Interviewer: The target is an FMN-binding domain-containing protein from Enterobacterales: MKKSISALLATLVMAFSLSAHGTDVVHYKDGAYIGKAQGKAAEVEVTISIKDGKIANAEVLKHGDTEAMMLSATDQIVPELIEKQDINKVDAVTGATLSSQGVINAVKQALEQAKITP

The starting design is a nanobody: QVQLVESGGGLVQAGGSLRLSCAASGFIDSSHVMAWFRRAPGKEREFVAAIVGLNDVEYYTDSVKGRFTISRDHAKNTVSLQMNSLRPEDTAVYYCARGDGNVPLSGPEDYAYWGQGTRVTVSA

Computed backbone of the complex, before any changes:
């Protein structure tokens, strides 16, 4: 029987605190990656640039929304993505519109292709 | 018809400079990835530099960092490689390439379009 059950009481609390966002190291292959997902009216297509293992840029290539809606979504999403380096930490609040969700989903698909699988 | 045409190669003494140019025709969009590769005699093509997206994110292989500069003129659909402080080991045929899909920048197999190449010879 493992003493770890009771000995890990503090570890369990630290594991909760250790939900250390931004400390996860996702390794990306340098390059450019295309992601696609359903947006509000049509498929959203994005390209992600990875440089030095990090997200350097994201650009929307195709969409079916108005230019104003897409610009609003990308102006919120792209800077936050570059700052946080984790699409899952891009606030759901900033992605409240269907246009924003389409961009976020397309970015996720692109990043899955960029990941270095151990 | 989609074509890439390189120019600017030639013979240059070590320490000199050359500027390569790549004219793209038949492409409508702002280009996803444009890259330069080179092939030394008896060797396989190796990655040199790339430029990505509308924001011109630049990539370089380690052996050329600080000496080569890639640039792009989106209006003219041209990509250039300024090569300074040239060395004899830079001697190669230089190829312009374009990637339309996912392009991990080290692998030539992921580039869909290639030019015919321009020869650069750097004499000691």
């Amino acid at each position: 029987m493992k003493k770890s059950i009771s000995a890990l009481l503090a570890t369990l609390v630290m594991a909760f605190s250790l939900s250390a966002h931004g400390t996860d190291v996702v390794h990306y292959k340098d390059g450019a990656y295309i992601g696609k997902a359903q947006g509000k009216a049509a498929e959203v297509e994005v390209t992600i640039s990875i440089k030095d293992g990090k997200i350097a840029n994201a650009e929307v290539l195709k969409h079916g929304d108005t230019e104003a809606m897409m610009l609003s979504a990308t102006d919120q999403i792209v800077p936050e993505l570059i700052e946080k380096q984790d699409i899952n930490k891009v606030d759901a609040v900033t992605g409240a519109t269907l246009s924003s969700q389409g961009v976020i989903n397309a970015v996720k698909q692109a990043l899955e292709q960029a990941k270095i699988t151990p | 018809q989609v074509q890439l045409v390189e120019s600017g190669g030639g013979l240059v003494q070590a320490g000199g400079s050359l500027r390569l140019s790549c004219a793209a025709s038949g492409f409508i969009d702002s280009s996803h990835v444009m890259a330069w590769f080179r092939r030394a005699p008896g060797k396989e093509r190796e990655f040199v530099a790339a430029i990505v997206g509308l924001n011109d994110v630049e990539y370089y292989t380690d052996s050329v960092k600080g000496r080569f500069t890639i640039s792009r003129d989106h209006a003219k659909n041209t990509v250039s490689l300024q090569m300074n402080s040239l060395r004899p080991e830079d001697t190669a045929v230089y190829y312009c390439a374009r990637g339309d899909g996912n392009v991990p920048l080290s692998g030539p197999e992921d580039y869909a379009y290639w030019g015919q190449g321009t020869r650069v010879t750097v004499s000691a």

How does it sit?

Designer: All structures and outcomes here are computed, not measured. Numbering is sequential along each chain, with no antibody scheme. The binder's CDR3 runs along target residues Asp30 to Ile34, making backbone hydrogen bonds through Val103 and Leu105. Its Asn102 rests against the target's Tyr33 and hydrogen-bonds to Gln113 and the Ile34 backbone. CDR2 engages target strand residues Ile50, Lys51, Asn57 and Glu59, while CDR1's His32 leans on target Ile34.

Interviewer: Is the mutant with isoleucine in place of Val57 and glycine in place of Asn102 better, worse, or the same for binding?

Designer: Worse, by prediction. No reliable pose emerges. Val57 only grazes the target, whereas glycine removes a well-connected side chain, but this pair cannot separate their effects. The starting design remains our template, the best so far.

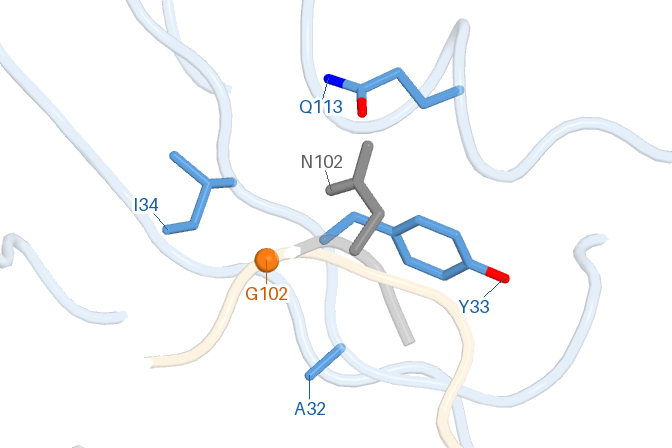
Glycine in place of Asn102, with the old side chain gray, the new residue orange, and target Ala32, Tyr33, Ile34 and Gln113 blue. These views use one predicted model apiece and draw its polar contacts as dashes; the text counts only contacts that most of the models share.

Interviewer: Is glycine in place of Asn102 alone an improvement or a regression?

Designer: A predicted regression, again without a dependable pose. Glycine has no side chain to set against the target's Tyr33 or Gln113, and its flexibility may also loosen the loop.

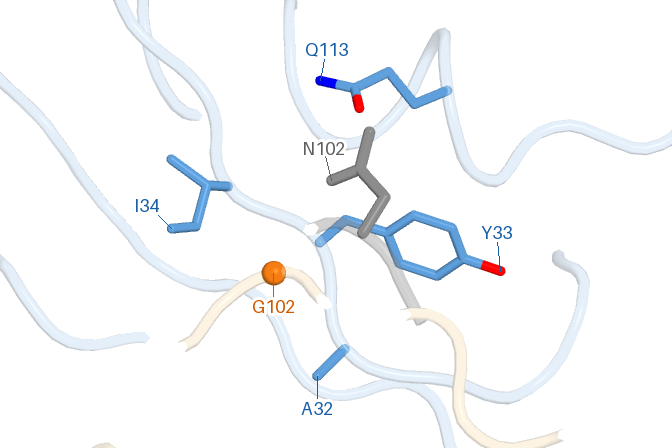
Glycine in place of Asn102, near target Tyr33, Ile34 and Gln113.

Interviewer: Is the binder improved by leucine in place of His32?

Designer: It appears not; predicted binding is about the same. Histidine lies against target Ile34, while leucine merely brushes target Glu59. The histidine's contact seems dispensable, but the template stays.

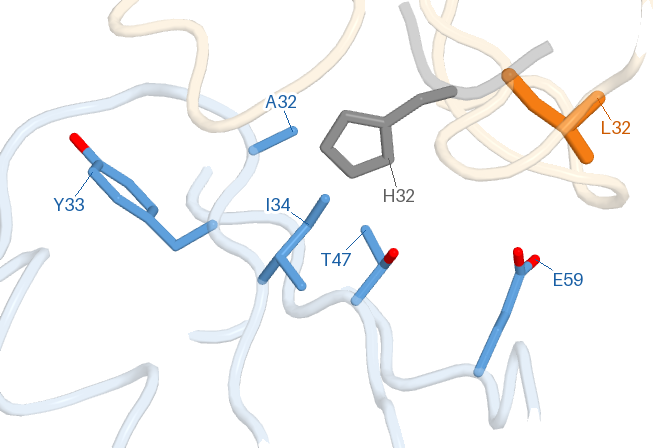
Leucine in place of His32, near target Ile34, Thr47 and Glu59.

Interviewer: Consider tyrosine in place of His32 with leucine in place of Val103. Does that raise, lower, or preserve binding?

Designer: Lowers it, in the model. In the template, His32 meets target Ile34 and Val103 pairs backbones with target Ala32. The mutant cannot be placed reliably, so contacts don't reveal which mutation is responsible.

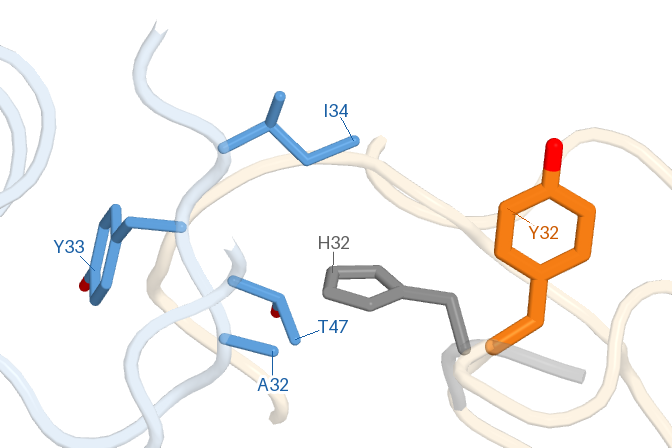
Tyrosine in place of His32, laid onto the template's pose near target Ala32, Tyr33, Ile34 and Thr47.

Interviewer: Could glutamate in place of Pro104 weaken the interaction?

Designer: Unlikely; it is predicted to strengthen it. Proline only skims the target's Asp30, Gly31 and Tyr33. Glutamate reaches Lys29 in a target loop, lying against it and forming a salt bridge. That charge pairing apparently outweighs a lost backbone hydrogen bond between binder Leu105 and target Asp30. This mutant becomes the template.

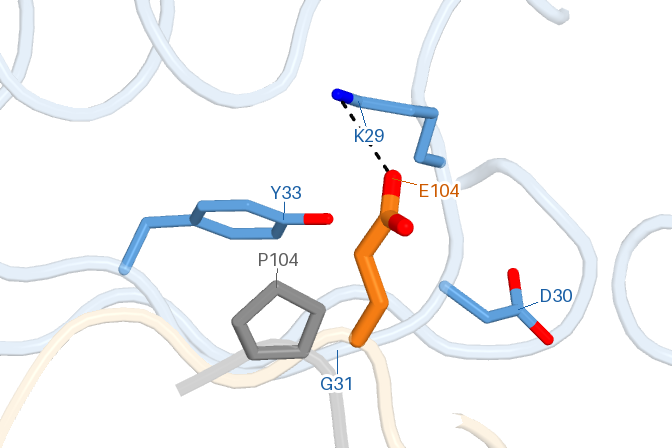
Glutamate in place of Pro104, near target Lys29, Asp30, Gly31 and Tyr33.

Interviewer: Is serine in place of Asn102 better, worse, or the same as that template?

Designer: About the same, by prediction. Serine keeps the contact with target Tyr33 and the hydrogen bonds to Gln113 and the Ile34 backbone. A smaller polar side chain seems sufficient, though the template is unchanged.

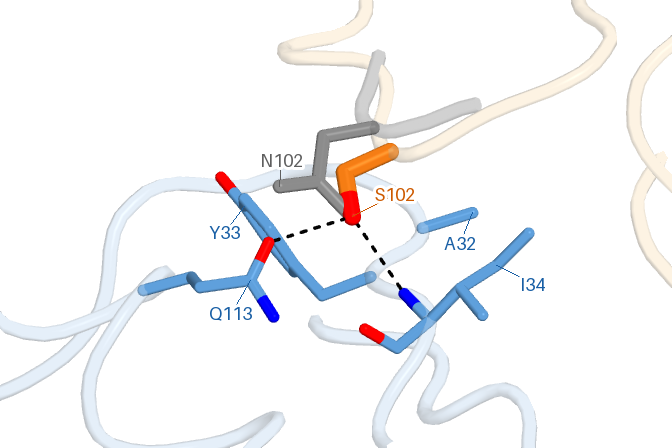
Serine in place of Asn102, near target Tyr33, Ile34 and Gln113.

Interviewer: Is proline in place of Ser31 an improvement or a regression?

Designer: Neither; it is predicted to perform on par. Serine grazes the target's Thr47, Glu59 and Leu61, and proline makes no lasting contact. Binder Glu104 also stops packing against target Lys29, at no evident cost.

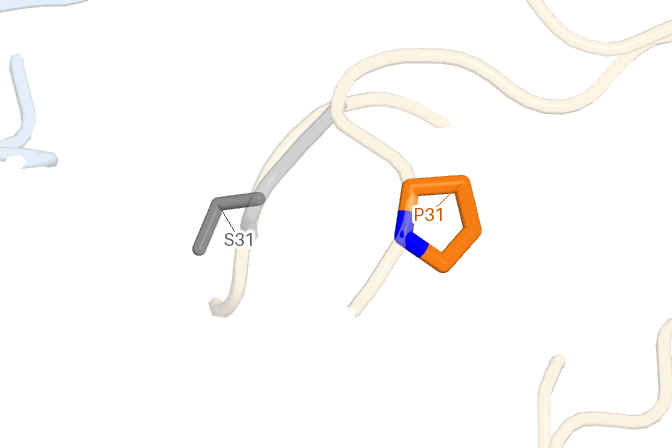
Proline in place of Ser31, with the old binder laid onto the new pose and no target residue close enough to draw.

Interviewer: Is the binder improved by tryptophan in place of Ser31 and isoleucine in place of Asn102?

Designer: It appears not; predicted binding worsens sharply, and the pose is uncertain. Isoleucine's side chain cannot hydrogen-bond to the target's Gln113 or Ile34, and tryptophan adds considerable bulk at the interface edge. Either could contribute.

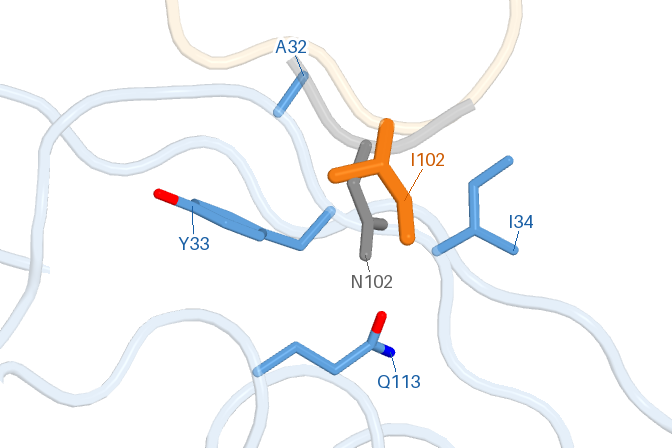
Isoleucine in place of Asn102, near target Tyr33, Ile34 and Gln113.

Interviewer: Consider threonine in place of Gly53 with phenylalanine in place of Asn102. What happens to binding?

Designer: It falls greatly in the prediction, with no trustworthy pose. Gly53 hardly reaches target Glu59. Phenylalanine puts a large nonpolar ring where asparagine makes hydrogen bonds, a plausible mismatch, although threonine may share the blame.

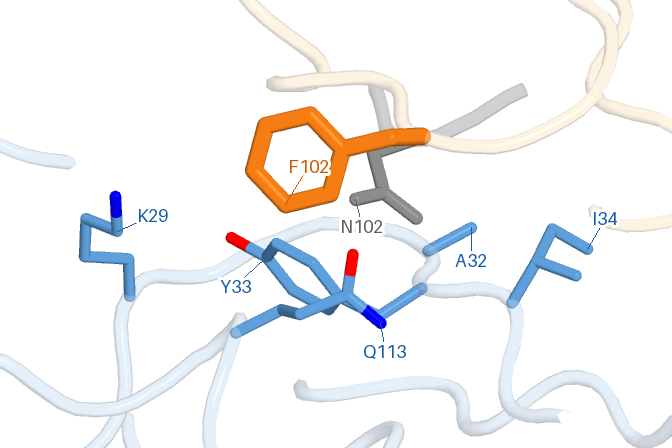
Phenylalanine in place of Asn102, laid onto the template's pose near target Lys29, Tyr33, Ile34 and Gln113.

Interviewer: Could proline in place of Ser31 together with serine in place of Asn102 weaken the interaction?

Designer: Unlikely; it is expected to stay similar, as with each alone. Proline gives up only faint contacts, and serine reproduces asparagine's interactions with target Tyr33, Ile34 and Gln113.

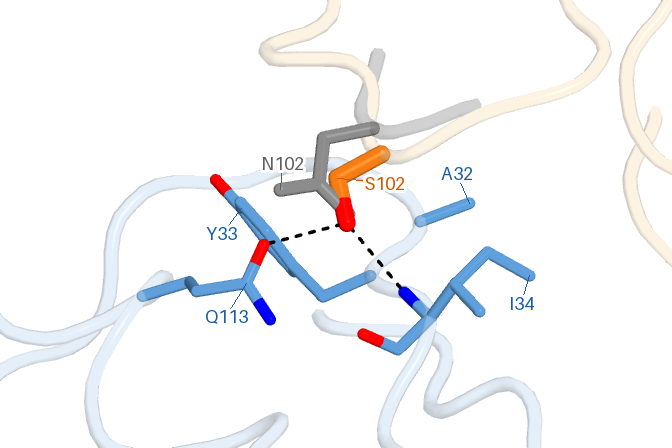
Serine in place of Asn102, beside target Ala32, Tyr33, Ile34 and Gln113.

Interviewer: Is isoleucine in place of Val103 better, worse, or the same?

Designer: Worse, by prediction. The backbone bond to target Ala32 survives, binder Ser30 gains a hydrogen bond to target Glu59, and binder Ser31 settles against target Leu61. These contacts don't explain the decline.

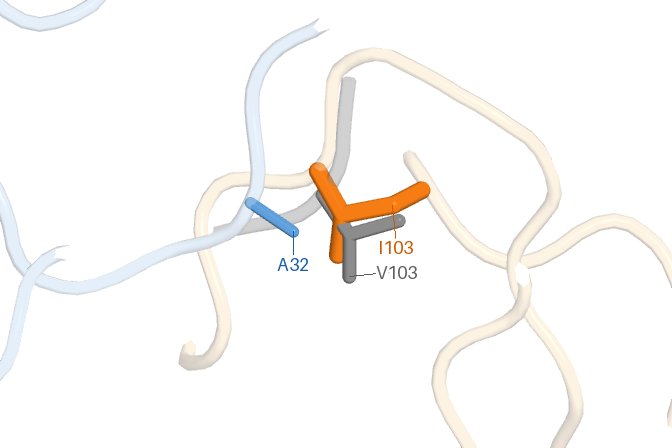
Isoleucine in place of Val103, beside target Ala32.

Interviewer: And leucine in place of Val103, an improvement or a regression?

Designer: A large predicted regression, with no convincing pose. Valine branches close to the backbone and favors an extended conformation, which may support its pairing with target Ala32. Isoleucine shares that branching and still loses ground, so size probably matters too.

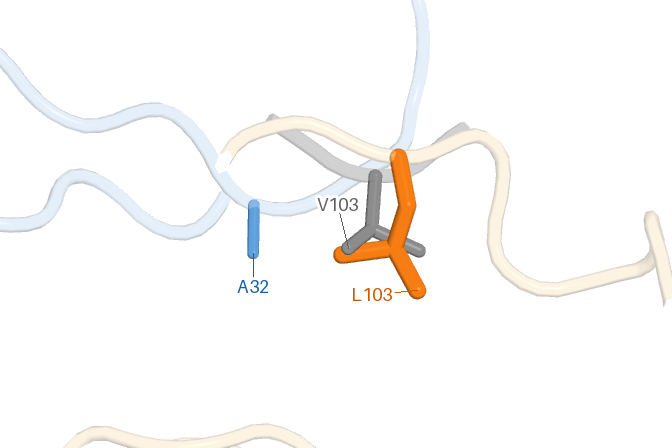
Leucine in place of Val103, beside target Ala32.

Interviewer: Is the binder improved by serine in place of Asn102 and isoleucine in place of Leu105?

Designer: It appears so, by a large predicted margin. Serine preserves asparagine's contacts. Where leucine rests only on target Gly31, isoleucine also covers Asp30 and restores the backbone bond to it. Binder Tyr59 gains a hydrogen bond to the target's Gly31 backbone. Since serine alone is neutral, isoleucine probably drives the gain, perhaps by favoring an extended backbone, though the two may cooperate. Both join Glu104 in the template.

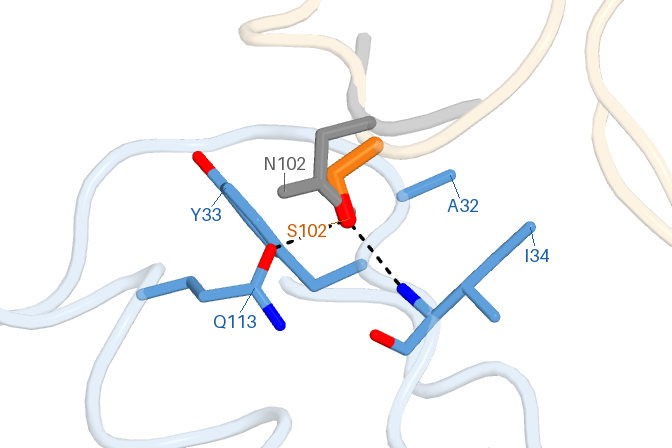
Serine in place of Asn102, with target Tyr33, Ile34 and Gln113.

Interviewer: Consider tyrosine in place of Val103. Does it raise, lower, or preserve binding?

Designer: Lowers it steeply, in the model, leaving no reliable pose. As with the other replacements here, extra bulk may be hard to accommodate where valine's backbone meets target Ala32.

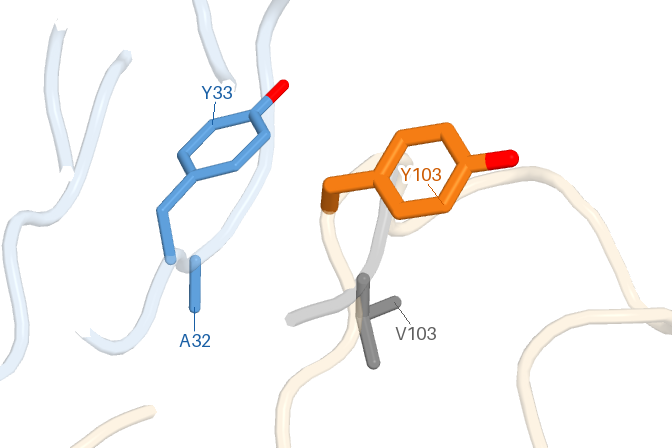
Tyrosine in place of Val103, near target Ala32 and Tyr33.

Interviewer: Could lysine in place of Glu58 weaken the interaction?

Designer: Unlikely; predicted binding stays similar. Both residues hydrogen-bond to target Lys51 through their own backbone, which probably explains why reversing the side chain's charge matters so little.

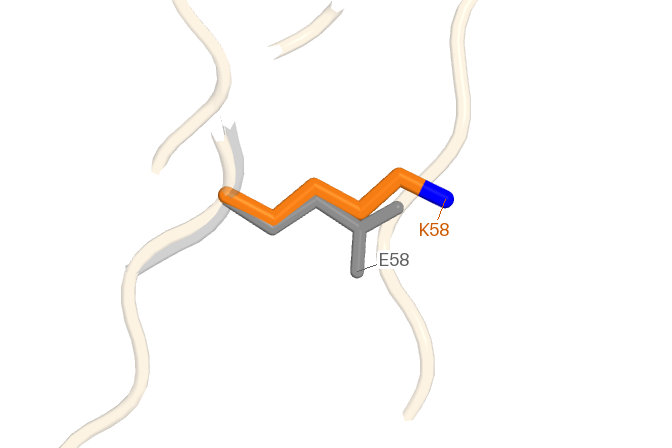
Lysine in place of Glu58, with no target residue close enough to draw.

Interviewer: Is tyrosine in place of His32 with arginine in place of Leu54 better, worse, or the same?

Designer: About the same, by prediction. Tyrosine, like histidine in this template, only brushes target Ile34. Arginine keeps the backbone bond to target Glu59, adding a salt bridge to it and a hydrogen bond to the target's Val60 backbone. The cost of desolvating and ordering arginine may offset those additions. Neither mutation is kept.

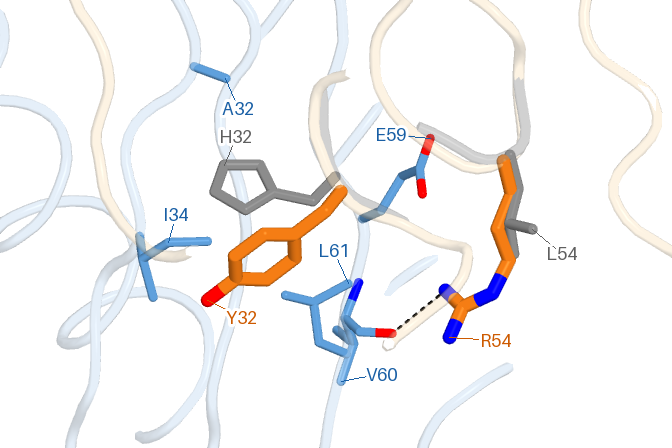
Arginine in place of Leu54 and tyrosine in place of His32, near target Ile34, Glu59 and Val60.

Interviewer: Is histidine in place of both Ser31 and Gly53 an improvement or a regression?

Designer: Neither; predicted binding is on par. His31 extends serine's contact with target Leu61 to Ile34 and Thr47, while His53 loses glycine's faint touch on target Glu59. Binder Asn55 gains a hydrogen bond to target Ser49, binder Tyr59 settles against target Gly31, and binder Glu104 recovers a salt bridge to target Lys29 that this template lacks. However, the binder's Leu54 and Asn55 lose their backbone bonds to target Glu59, and its Val52 leaves target Ala32. Gains and losses seem to cancel, and the template stands.

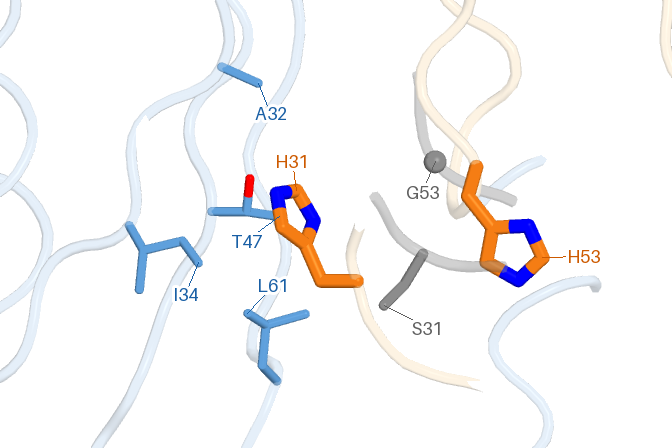
Histidine in place of Ser31 and Gly53, with the old binder laid onto the new pose near target Ala32, Ile34, Thr47 and Leu61.

Interviewer: Is the binder improved by tyrosine in place of His32 and glycine in place of Ser102?

Designer: It appears not; predicted binding is far worse, and the pose unresolved. His32 scarcely meets the target, whereas Ser102 engages its Tyr33, Ile34 and Gln113. Glycine is the likelier cause, since it also hurts the starting design on its own, but tyrosine may contribute.

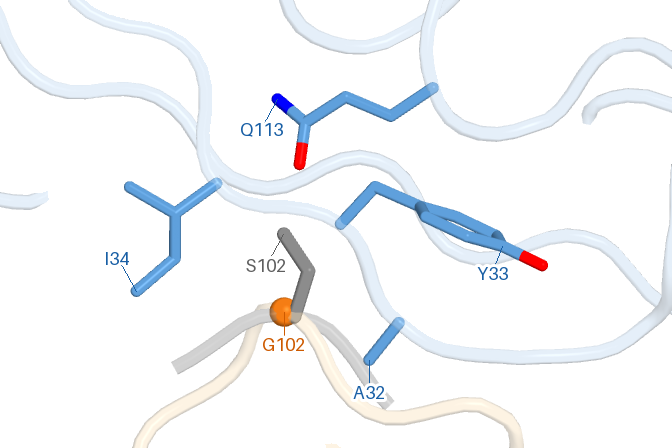
Glycine in place of Ser102, near target Tyr33, Ile34 and Gln113.

Interviewer: Which design comes out best?

Designer: The one with serine in place of Asn102, glutamate in place of Pro104 and isoleucine in place of Leu105. It is predicted to bind far better than the start, with moderate confidence in the modelled interface.

Its sequence is: QVQLVESGGGLVQAGGSLRLSCAASGFIDSSHVMAWFRRAPGKEREFVAAIVGLNDVEYYTDSVKGRFTISRDHAKNTVSLQMNSLRPEDTAVYYCARGDGSVEISGPEDYAYWGQGTRVTVSA

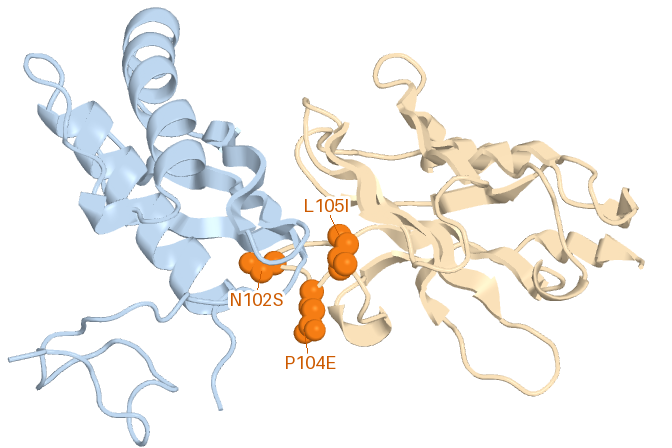
The final complex, with the target pale blue, the binder pale orange, and the changed side chains Ser102, Glu104 and Ile105 as orange spheres.

Interviewer: What does this target want from a binder?

Designer: The predictions favor a CDR3 that pairs backbones with the target's Asp30 and Ala32. They favor a small polar residue, serine or asparagine, at binder position 102, facing target Tyr33, Ile34 and Gln113. Next come compact valine at 103, glutamate at 104 beside target Lys29, and isoleucine at 105 over target Asp30 and Gly31, at least alongside Ser102.

CDR2 carries most of the remaining interface, through aromatic Tyr59, polar Asn55, small hydrophobic Val52 and Val57, and backbone bonds from positions 54 and 58. Binder positions 31, 32, 53, 54 and 58 accept some changes without predicted benefit, even when contacts are added. The predictions argue against glycine at 102, probably against bulky nonpolar residues there too, and against enlarging the valine at 103.